Scientist: The target is a MobA-like protein from Catenovulum, with this sequence: MKIAAVIMAAGQSSRFKDCKHLAQIGESCLLRLVYKSLQQTNIDDIYIITGHWHQQISQYFAQHTNQHINILYNPNWQAGIGNSIAFAVSKLTDKYNAILITLADQVAITGAEYQQLLDTFTNQQADISCAQYNHTKGVPAIFRHTTFAELCKLAGDKGAKKLLNSRQFNSVTCTLDSAAIDIDTQQQLRQYLAHKMG

The starting nanobody, numbered sequentially along its chain, is: QVQLVESGGGSAQPGGSLRLSCAVSGSIDRVLVAGWFRQAPGKQRELVARIIGKNSFTNYADSVKGRFTISRDNGWNTVYLQSNSLKPEDSAVYYCNVVAIPRGLPNAAEYWGQGTQVTVSS

Co-folded model of the target and the binder:
Amino acid sequence: MKIAAVIMAAGQSSRFKDCKHLAQIGESCLLRLVYKSLQQTNIDDIYIITGHWHQQISQYFAQHTNQHINILYNPNWQAGIGNSIAFAVSKLTDKYNAILITLADQVAITGAEYQQLLDTFTNQQADISCAQYNHTKGVPAIFRHTTFAELCKLAGDKGAKKLLNSRQFNSVTCTLDSAAIDIDTQQQLRQYLAHKMG
Amino acid sequence: QVQLVESGGGSAQPGGSLRLSCAVSGSIDRVLVAGWFRQAPGKQRELVARIIGKNSFTNYADSVKGRFTISRDNGWNTVYLQSNSLKPEDSAVYYCNVVAIPRGLPNAAEYWGQGTQVTVSS
Repeated sequence: MKIAAVIMAAGQSSRFKDCKHLAQIGESCLLRLVYKSLQQTNIDDIYIITGHWHQQISQYFAQHTNQHINILYNPNWQAGIGNSIAFAVSKLTDKYNAILITLADQVAITGAEYQQLLDTFTNQQADISCAQYNHTKGVPAIFRHTTFAELCKLAGDKGAKKLLNSRQFNSVTCTLDSAAIDIDTQQQLRQYLAHKMG
Repeated sequence: QVQLVESGGGSAQPGGSLRLSCAVSGSIDRVLVAGWFRQAPGKQRELVARIIGKNSFTNYADSVKGRFTISRDNGWNTVYLQSNSLKPEDSAVYYCNVVAIPRGLPNAAEYWGQGTQVTVSS
């Protein structure tokens, strides 16, 4: 079984005033920390989906690593996160049995927690394995190829949430309270760092 | 314009076989997924089988596993459904479905055929 991770980094981050995905944490950034957490798992390949900040993200990784980084630019990023997910899946259907979708700012999720999600997916033979927190289902989530037709049809500002709640697919959940941590502003980032360092 | 045209429907006896074909034409950059759905009178349209990507991952409804086989040619010009060991419960209109990226566009779109009737004697 071959599984790709897809880090959604196409958004504009307008409340952050700069590229949130590249917001500095020590000698790293939010996006790079998510990338490194995924590298600690047995995931086969990692892709970064860019949009508004594509040039800055590409330059960041070119300057900070000699490792090849799979970056896929979505020219229609303005159509919303559903469109960007559909774009990413459409590029990967020929190579992978399943796709893990996560966000560029989910820095609180550890490599061990991503691996727990992967293990839940593999052990239970589900169509979907998704994070559960605060009585809701969300990303990170792993989607088996049985869901790719529906993922390729996503549009607008709504992500894969409809599929997570669909009776069409066998879904299982993995409790990941770290996925509930939301970083949308620089104040929220500072609060997160103060708590973690505290 | 992408078009899907089904053929191969008709009448069969219980235990018989039919081979459905879907001709895929038009200005297509890449086919991502093809499938067959069916709809019996008074019922909702349901998935029968899908074939996904050039590695040809397949997915079948439980009601047809072991009896039906989906396949395609190398170019995605034709998608097939070999329907064996037919039962009266298999009687329905069968629709071809394709998810493909049209030429010149970055995003996929979904396409449907007009359907072909399969009738299995009771």

Colleague: Every structure and effect on binding here is a computed prediction, not a measurement.

Scientist: The first mutant has isoleucine in place of Val33 in CDR1 and lysine in place of Asn55 in CDR2. Val33 rests on the target's Ala149, and Asn55 hydrogen-bonds to its Asp94 backbone. What happens?

Colleague: It scores above the starting design and becomes the baseline. Ile33 reaches the target's Phe148 as well as Ala149, while Lys55 lies against Lys95. Fuller hydrophobic contact may help, but this mutant cannot separate the two changes.

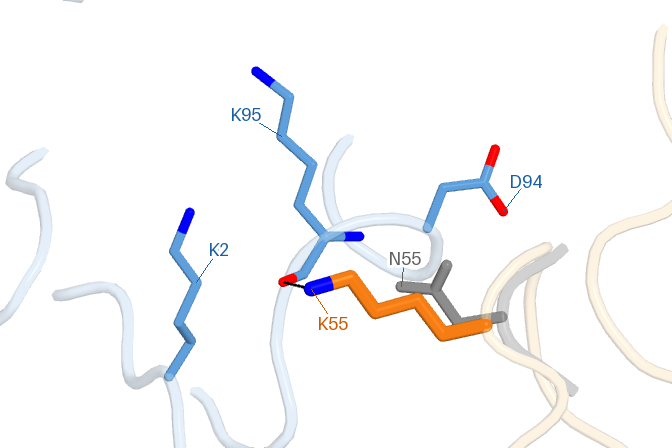
Lysine in place of Asn55 near the target's Asp94 and Lys95, with the old side chain gray, the new one orange and the target blue. Throughout, dashed lines are the polar contacts of just the one model drawn; some don't hold up in repeat predictions, and the text doesn't count them.

Scientist: What about phenylalanine in place of Ile52, which contacts the target's His145, with tryptophan in place of Ala108, which grazes its Cys152?

Colleague: That is a far poorer predicted binder, so both are dropped. No reliable binding arrangement emerges. Either large ring could crowd the interface.

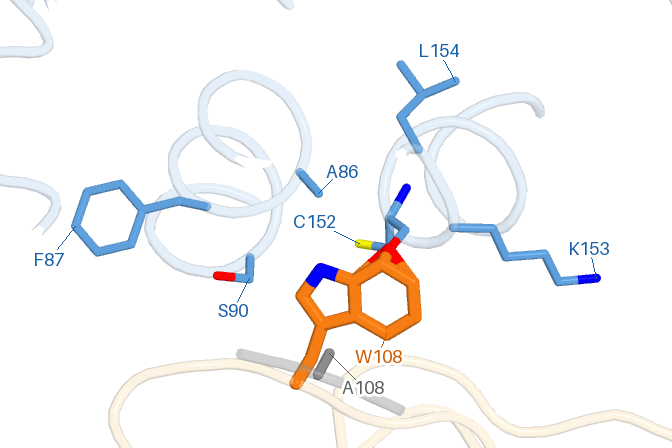
Tryptophan in place of Ala108, with the target's Ala86, Ser90 and Cys152.

Scientist: Asn107 in CDR3 hydrogen-bonds to the target's Asn76. Suppose tryptophan takes its place?

Colleague: The mutant scores far below the baseline, which stays. The complex is too uncertain to read, but a bulky ring probably fits badly among the target's asparagines.

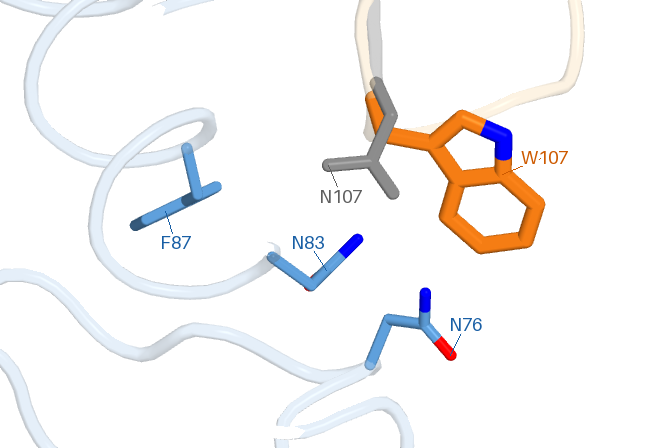
Tryptophan in place of Asn107, with the target's Asn76, Asn83 and Phe87.

Scientist: And serine in place of Ile52, the residue against the target's His145?

Colleague: That is expected to hurt, so isoleucine remains. Serine hardly reaches His145, and the binder's Lys55 loses contact with Lys95. A short polar side chain seems to leave this spot underfilled.

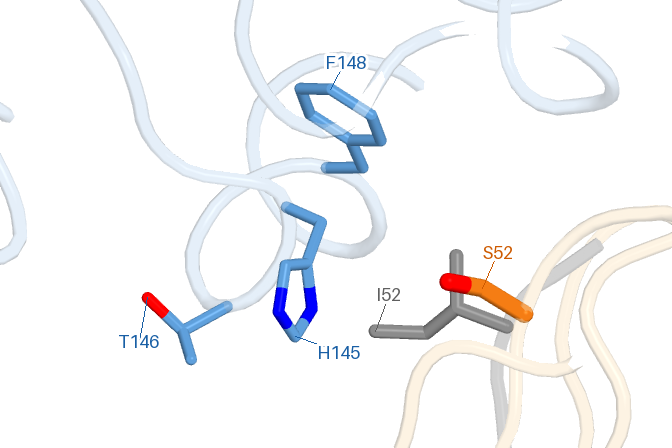
Serine in place of Ile52, with the target's His145, Thr146 and Phe148.

Scientist: Pro106 in CDR3 leans on the target's Pro75. How does serine do in its place?

Colleague: It scores about level, and the baseline keeps proline. Serine touches both Pro75 and Phe87, suggesting that the ring is not essential here.

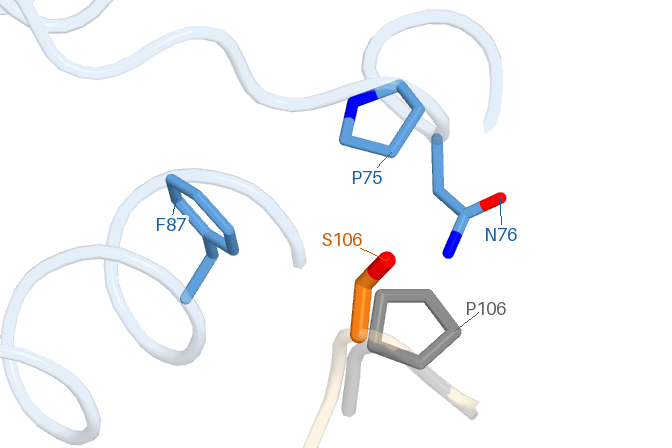
Serine in place of Pro106, with the target's Pro75, Asn76 and Phe87.

Scientist: What about proline in place of Ala108, with its faint contact to the target's Cys152?

Colleague: This is a far better predicted binder and the new baseline. Pro108 nestles against the target's Ala86, Ser90 and Cys152. Other contacts appear too: the binder's Val99 meets Cys152, Ile101 meets Ser90, and Pro106 meets Phe87, although Asn107 loses its bond to Asn76. Proline restricts the backbone, so it may hold CDR3 in a fitting shape while filling a small space.

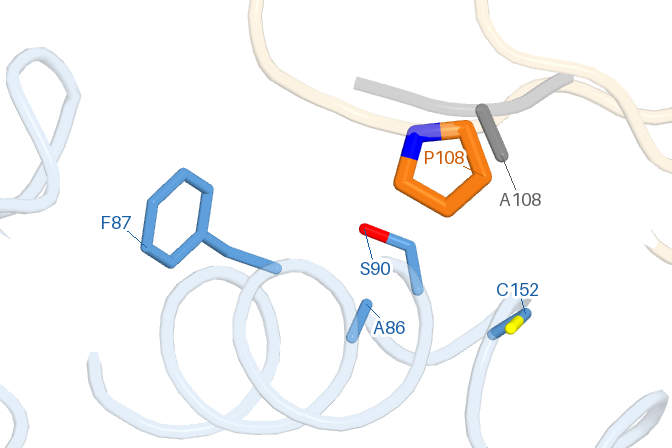
Proline in place of Ala108, with the target's Ala86, Phe87, Ser90 and Cys152.

Scientist: Next is serine in place of Phe57, with lysine in place of Glu110. Phe57 lies on the target's Asn97 and His145, and Glu110 forms a salt bridge with its Lys153.

Colleague: The pair scores far below the baseline and is discarded, with no dependable placement on the target. Serine removes most of a contact surface, and lysine puts like charges together. Either could be responsible.

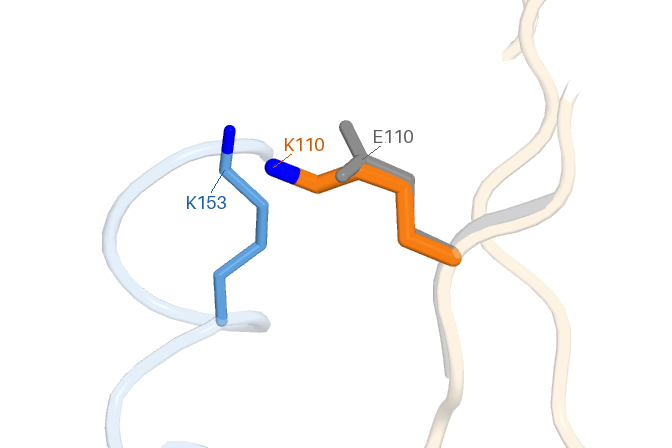
Lysine in place of Glu110, laid onto the earlier design's pose beside the target's Lys153.

Scientist: Ile33 touches the target's Phe148 and Ala149. What if valine returns in its place?

Colleague: The reversal is expected to hurt, so isoleucine stays. Valine touches only Ala149. The binder's Ile52 shifts from His145 to Phe148, Val99 leaves Cys152, and Asn107 regains its bond to Asn76. Tested alone, isoleucine's extra carbon does appear useful, probably by reaching Phe148.

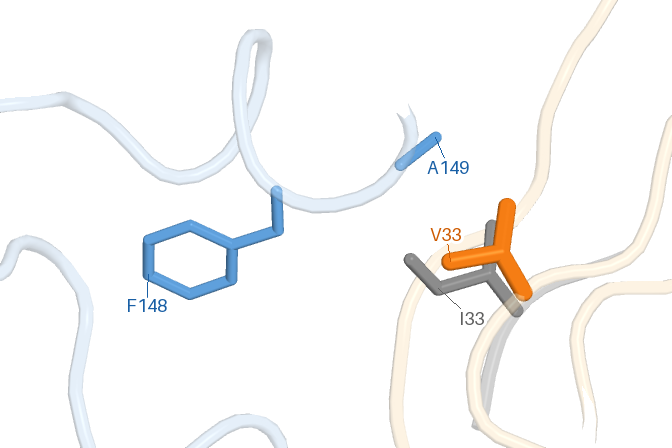
Valine in place of Ile33, with the target's Phe148 and Ala149.

Scientist: And phenylalanine in place of Ile101, which sits against the target's Ser90?

Colleague: Predicted binding is far poorer, and the baseline stands. There is no trustworthy complex to inspect, but the rigid ring may be too large beside that helix.

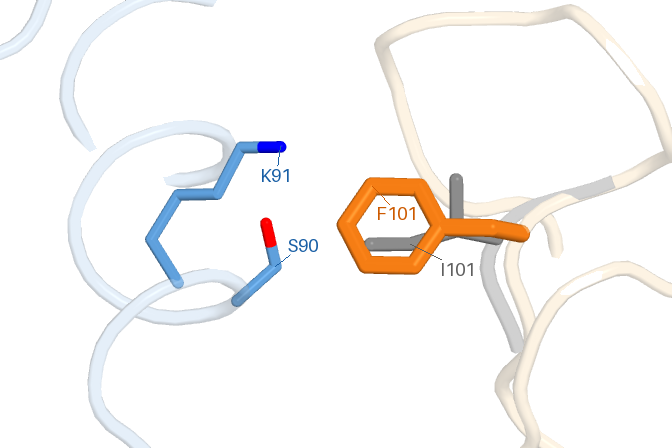
Phenylalanine in place of Ile101, with the target's Ser90 and Lys91.

Scientist: How about methionine in place of Phe57, over the target's Asn97 and His145?

Colleague: It scores above the baseline and replaces it. Methionine touches the same two residues, so the contacts don't explain the gain. Its flexible chain may simply settle more comfortably.

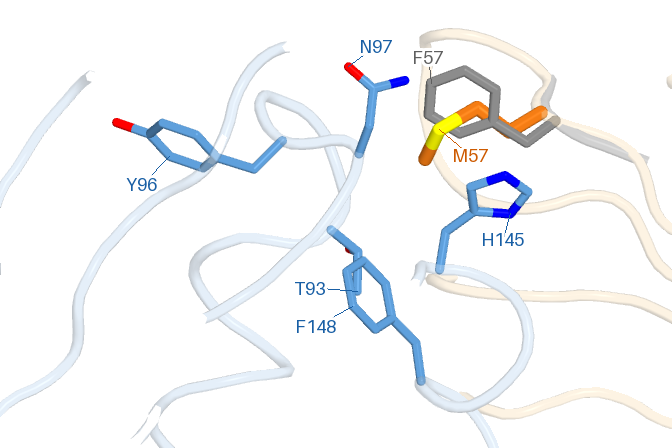
Methionine in place of Phe57, with the target's Asn97, His145 and Phe148.

Scientist: Now take glutamine in place of Ile33, and arginine in place of Lys54. Ile33 covers the target's Phe148 and Ala149, while Lys54 lies against its Asp94 and hydrogen-bonds to it through the binder's backbone.

Colleague: Together they are expected to hurt greatly, and neither is kept. The binder's position becomes uncertain. A polar amide may suit that hydrophobic patch poorly, but arginine could also contribute.

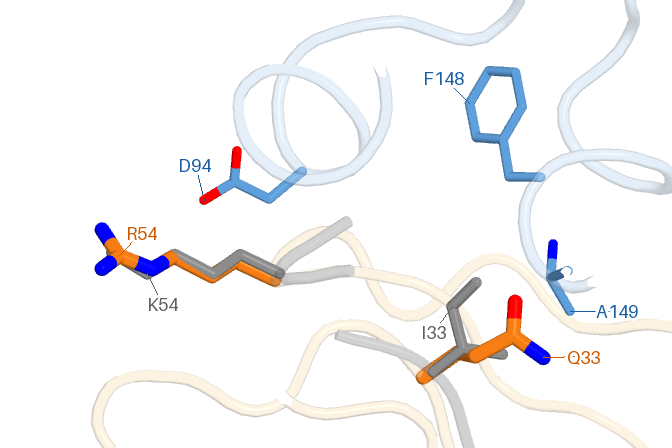
Glutamine in place of Ile33 and arginine in place of Lys54, with the target's Asp94, Phe148 and Ala149.

Scientist: In this baseline, Lys55 rests on the target's Lys95 and hydrogen-bonds to that residue's backbone and to Asn97. What does glutamine do in its place?

Colleague: The prediction is essentially unchanged, and lysine remains. Glutamine bonds to the target's Asp94 backbone instead, so the positive charge seems dispensable.

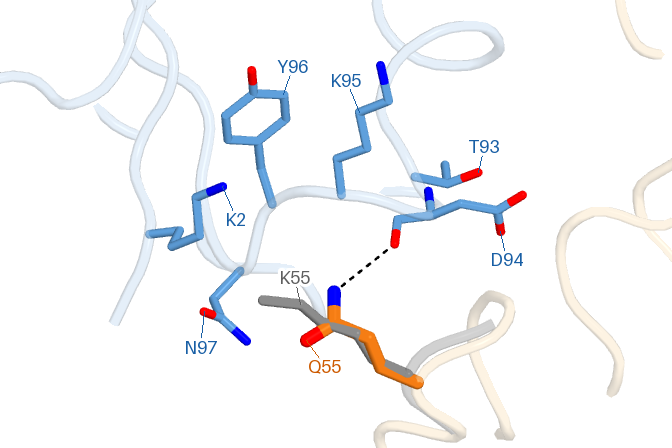
Glutamine in place of Lys55, with the target's Asp94, Lys95 and Asn97.

Scientist: Gly53 in CDR2 just brushes the target's Thr93 and Asp94. What about isoleucine in its place?

Colleague: That scores far below the baseline and is set aside. No convincing complex forms in the prediction. There may be no room for a branched side chain, or the loop may need glycine's backbone freedom.

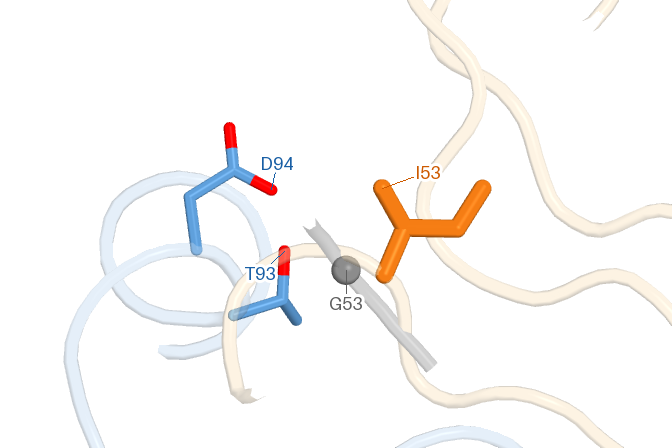
Isoleucine in place of Gly53, laid onto the earlier design's pose beside the target's Thr93 and Asp94.

Scientist: And tyrosine in place of Lys55, with its bonds to the target's Lys95 backbone and Asn97?

Colleague: It makes a far poorer predicted binder, so lysine stays. Tyrosine only skims Asp94, and both bonds disappear. Lysine and glutamine can probably bend toward the target's backbone in a way the stiff ring cannot.

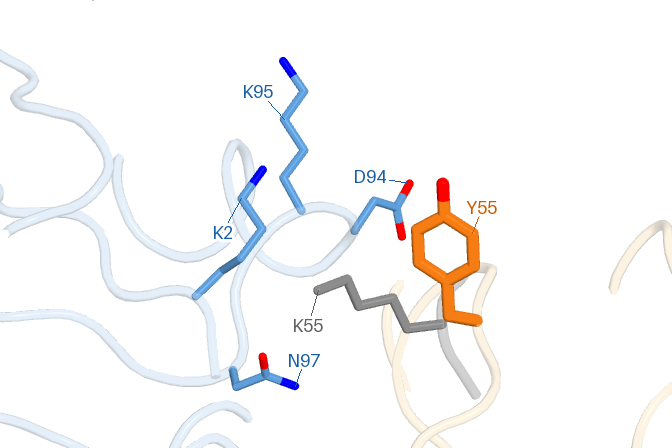
Tyrosine in place of Lys55, with the target's Asp94, Lys95 and Asn97.

Scientist: What about tyrosine in place of Met57, which contacts the target's Asn97 and His145, with threonine in place of Glu110, the salt-bridge partner of its Lys153?

Colleague: The mutant scores far below the baseline, and neither change carries forward. Tyr57 keeps both contacts and adds a hydrogen bond to Asn97. Thr110 still touches Lys153, but the salt bridge is gone. That loss is a plausible cause, though tyrosine's bulk may matter too.

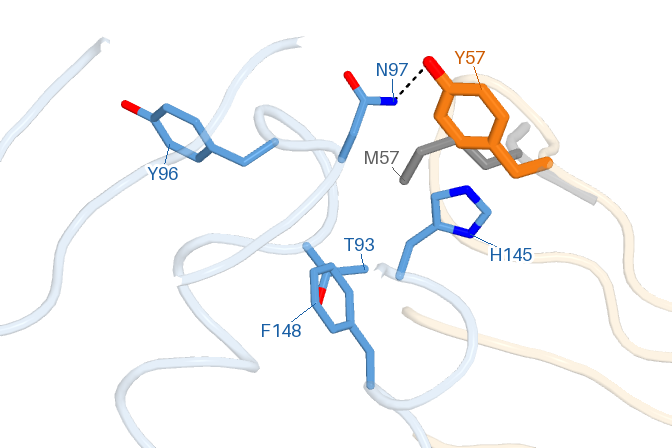
Tyrosine in place of Met57, with the target's Asn97, His145 and Phe148.

Scientist: Which design comes out best overall?

Colleague: The one carrying Ile33, Lys55, Met57 and Pro108. It scores far above the starting design, with a confidently predicted interface: QVQLVESGGGSAQPGGSLRLSCAVSGSIDRVLIAGWFRQAPGKQRELVARIIGKKSMTNYADSVKGRFTISRDNGWNTVYLQSNSLKPEDSAVYYCNVVAIPRGLPNPAEYWGQGTQVTVSS

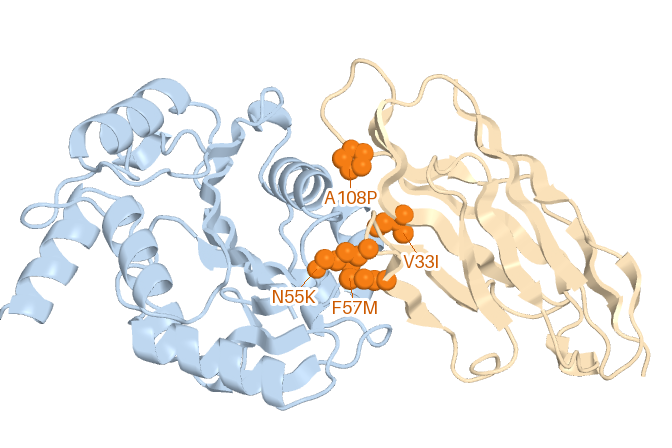
The final complex, with the target pale blue, the binder pale orange and the side chains that differ from the start as orange spheres.

Scientist: So what does this target want from a binder?

Colleague: The predictions favor closely fitted nonpolar side chains against its helices. Above all, that means the binder's Pro108 against Ala86, Ser90 and Cys152, along with Ile33 on Phe148 and Ala149, and flexible Met57 on Asn97 and His145. Isoleucine is also preferred to serine at binder position 52.

Polar contacts surround these. The binder's position 55 suits a flexible hydrogen-bond donor such as lysine or glutamine, and Asn107 bonds to the target's Asn83. The binder's Arg30, Arg50 and Glu110 form salt bridges with Asp94, Glu150 and Lys153 respectively, though none is tested alone.

The predictions favor keeping the binder's Gly53 and avoiding aromatic rings at its positions 55, 101 and 107. Rings at 52 and 108, and loss of the negative charge at 110, are also suspect, but that evidence comes only from paired changes.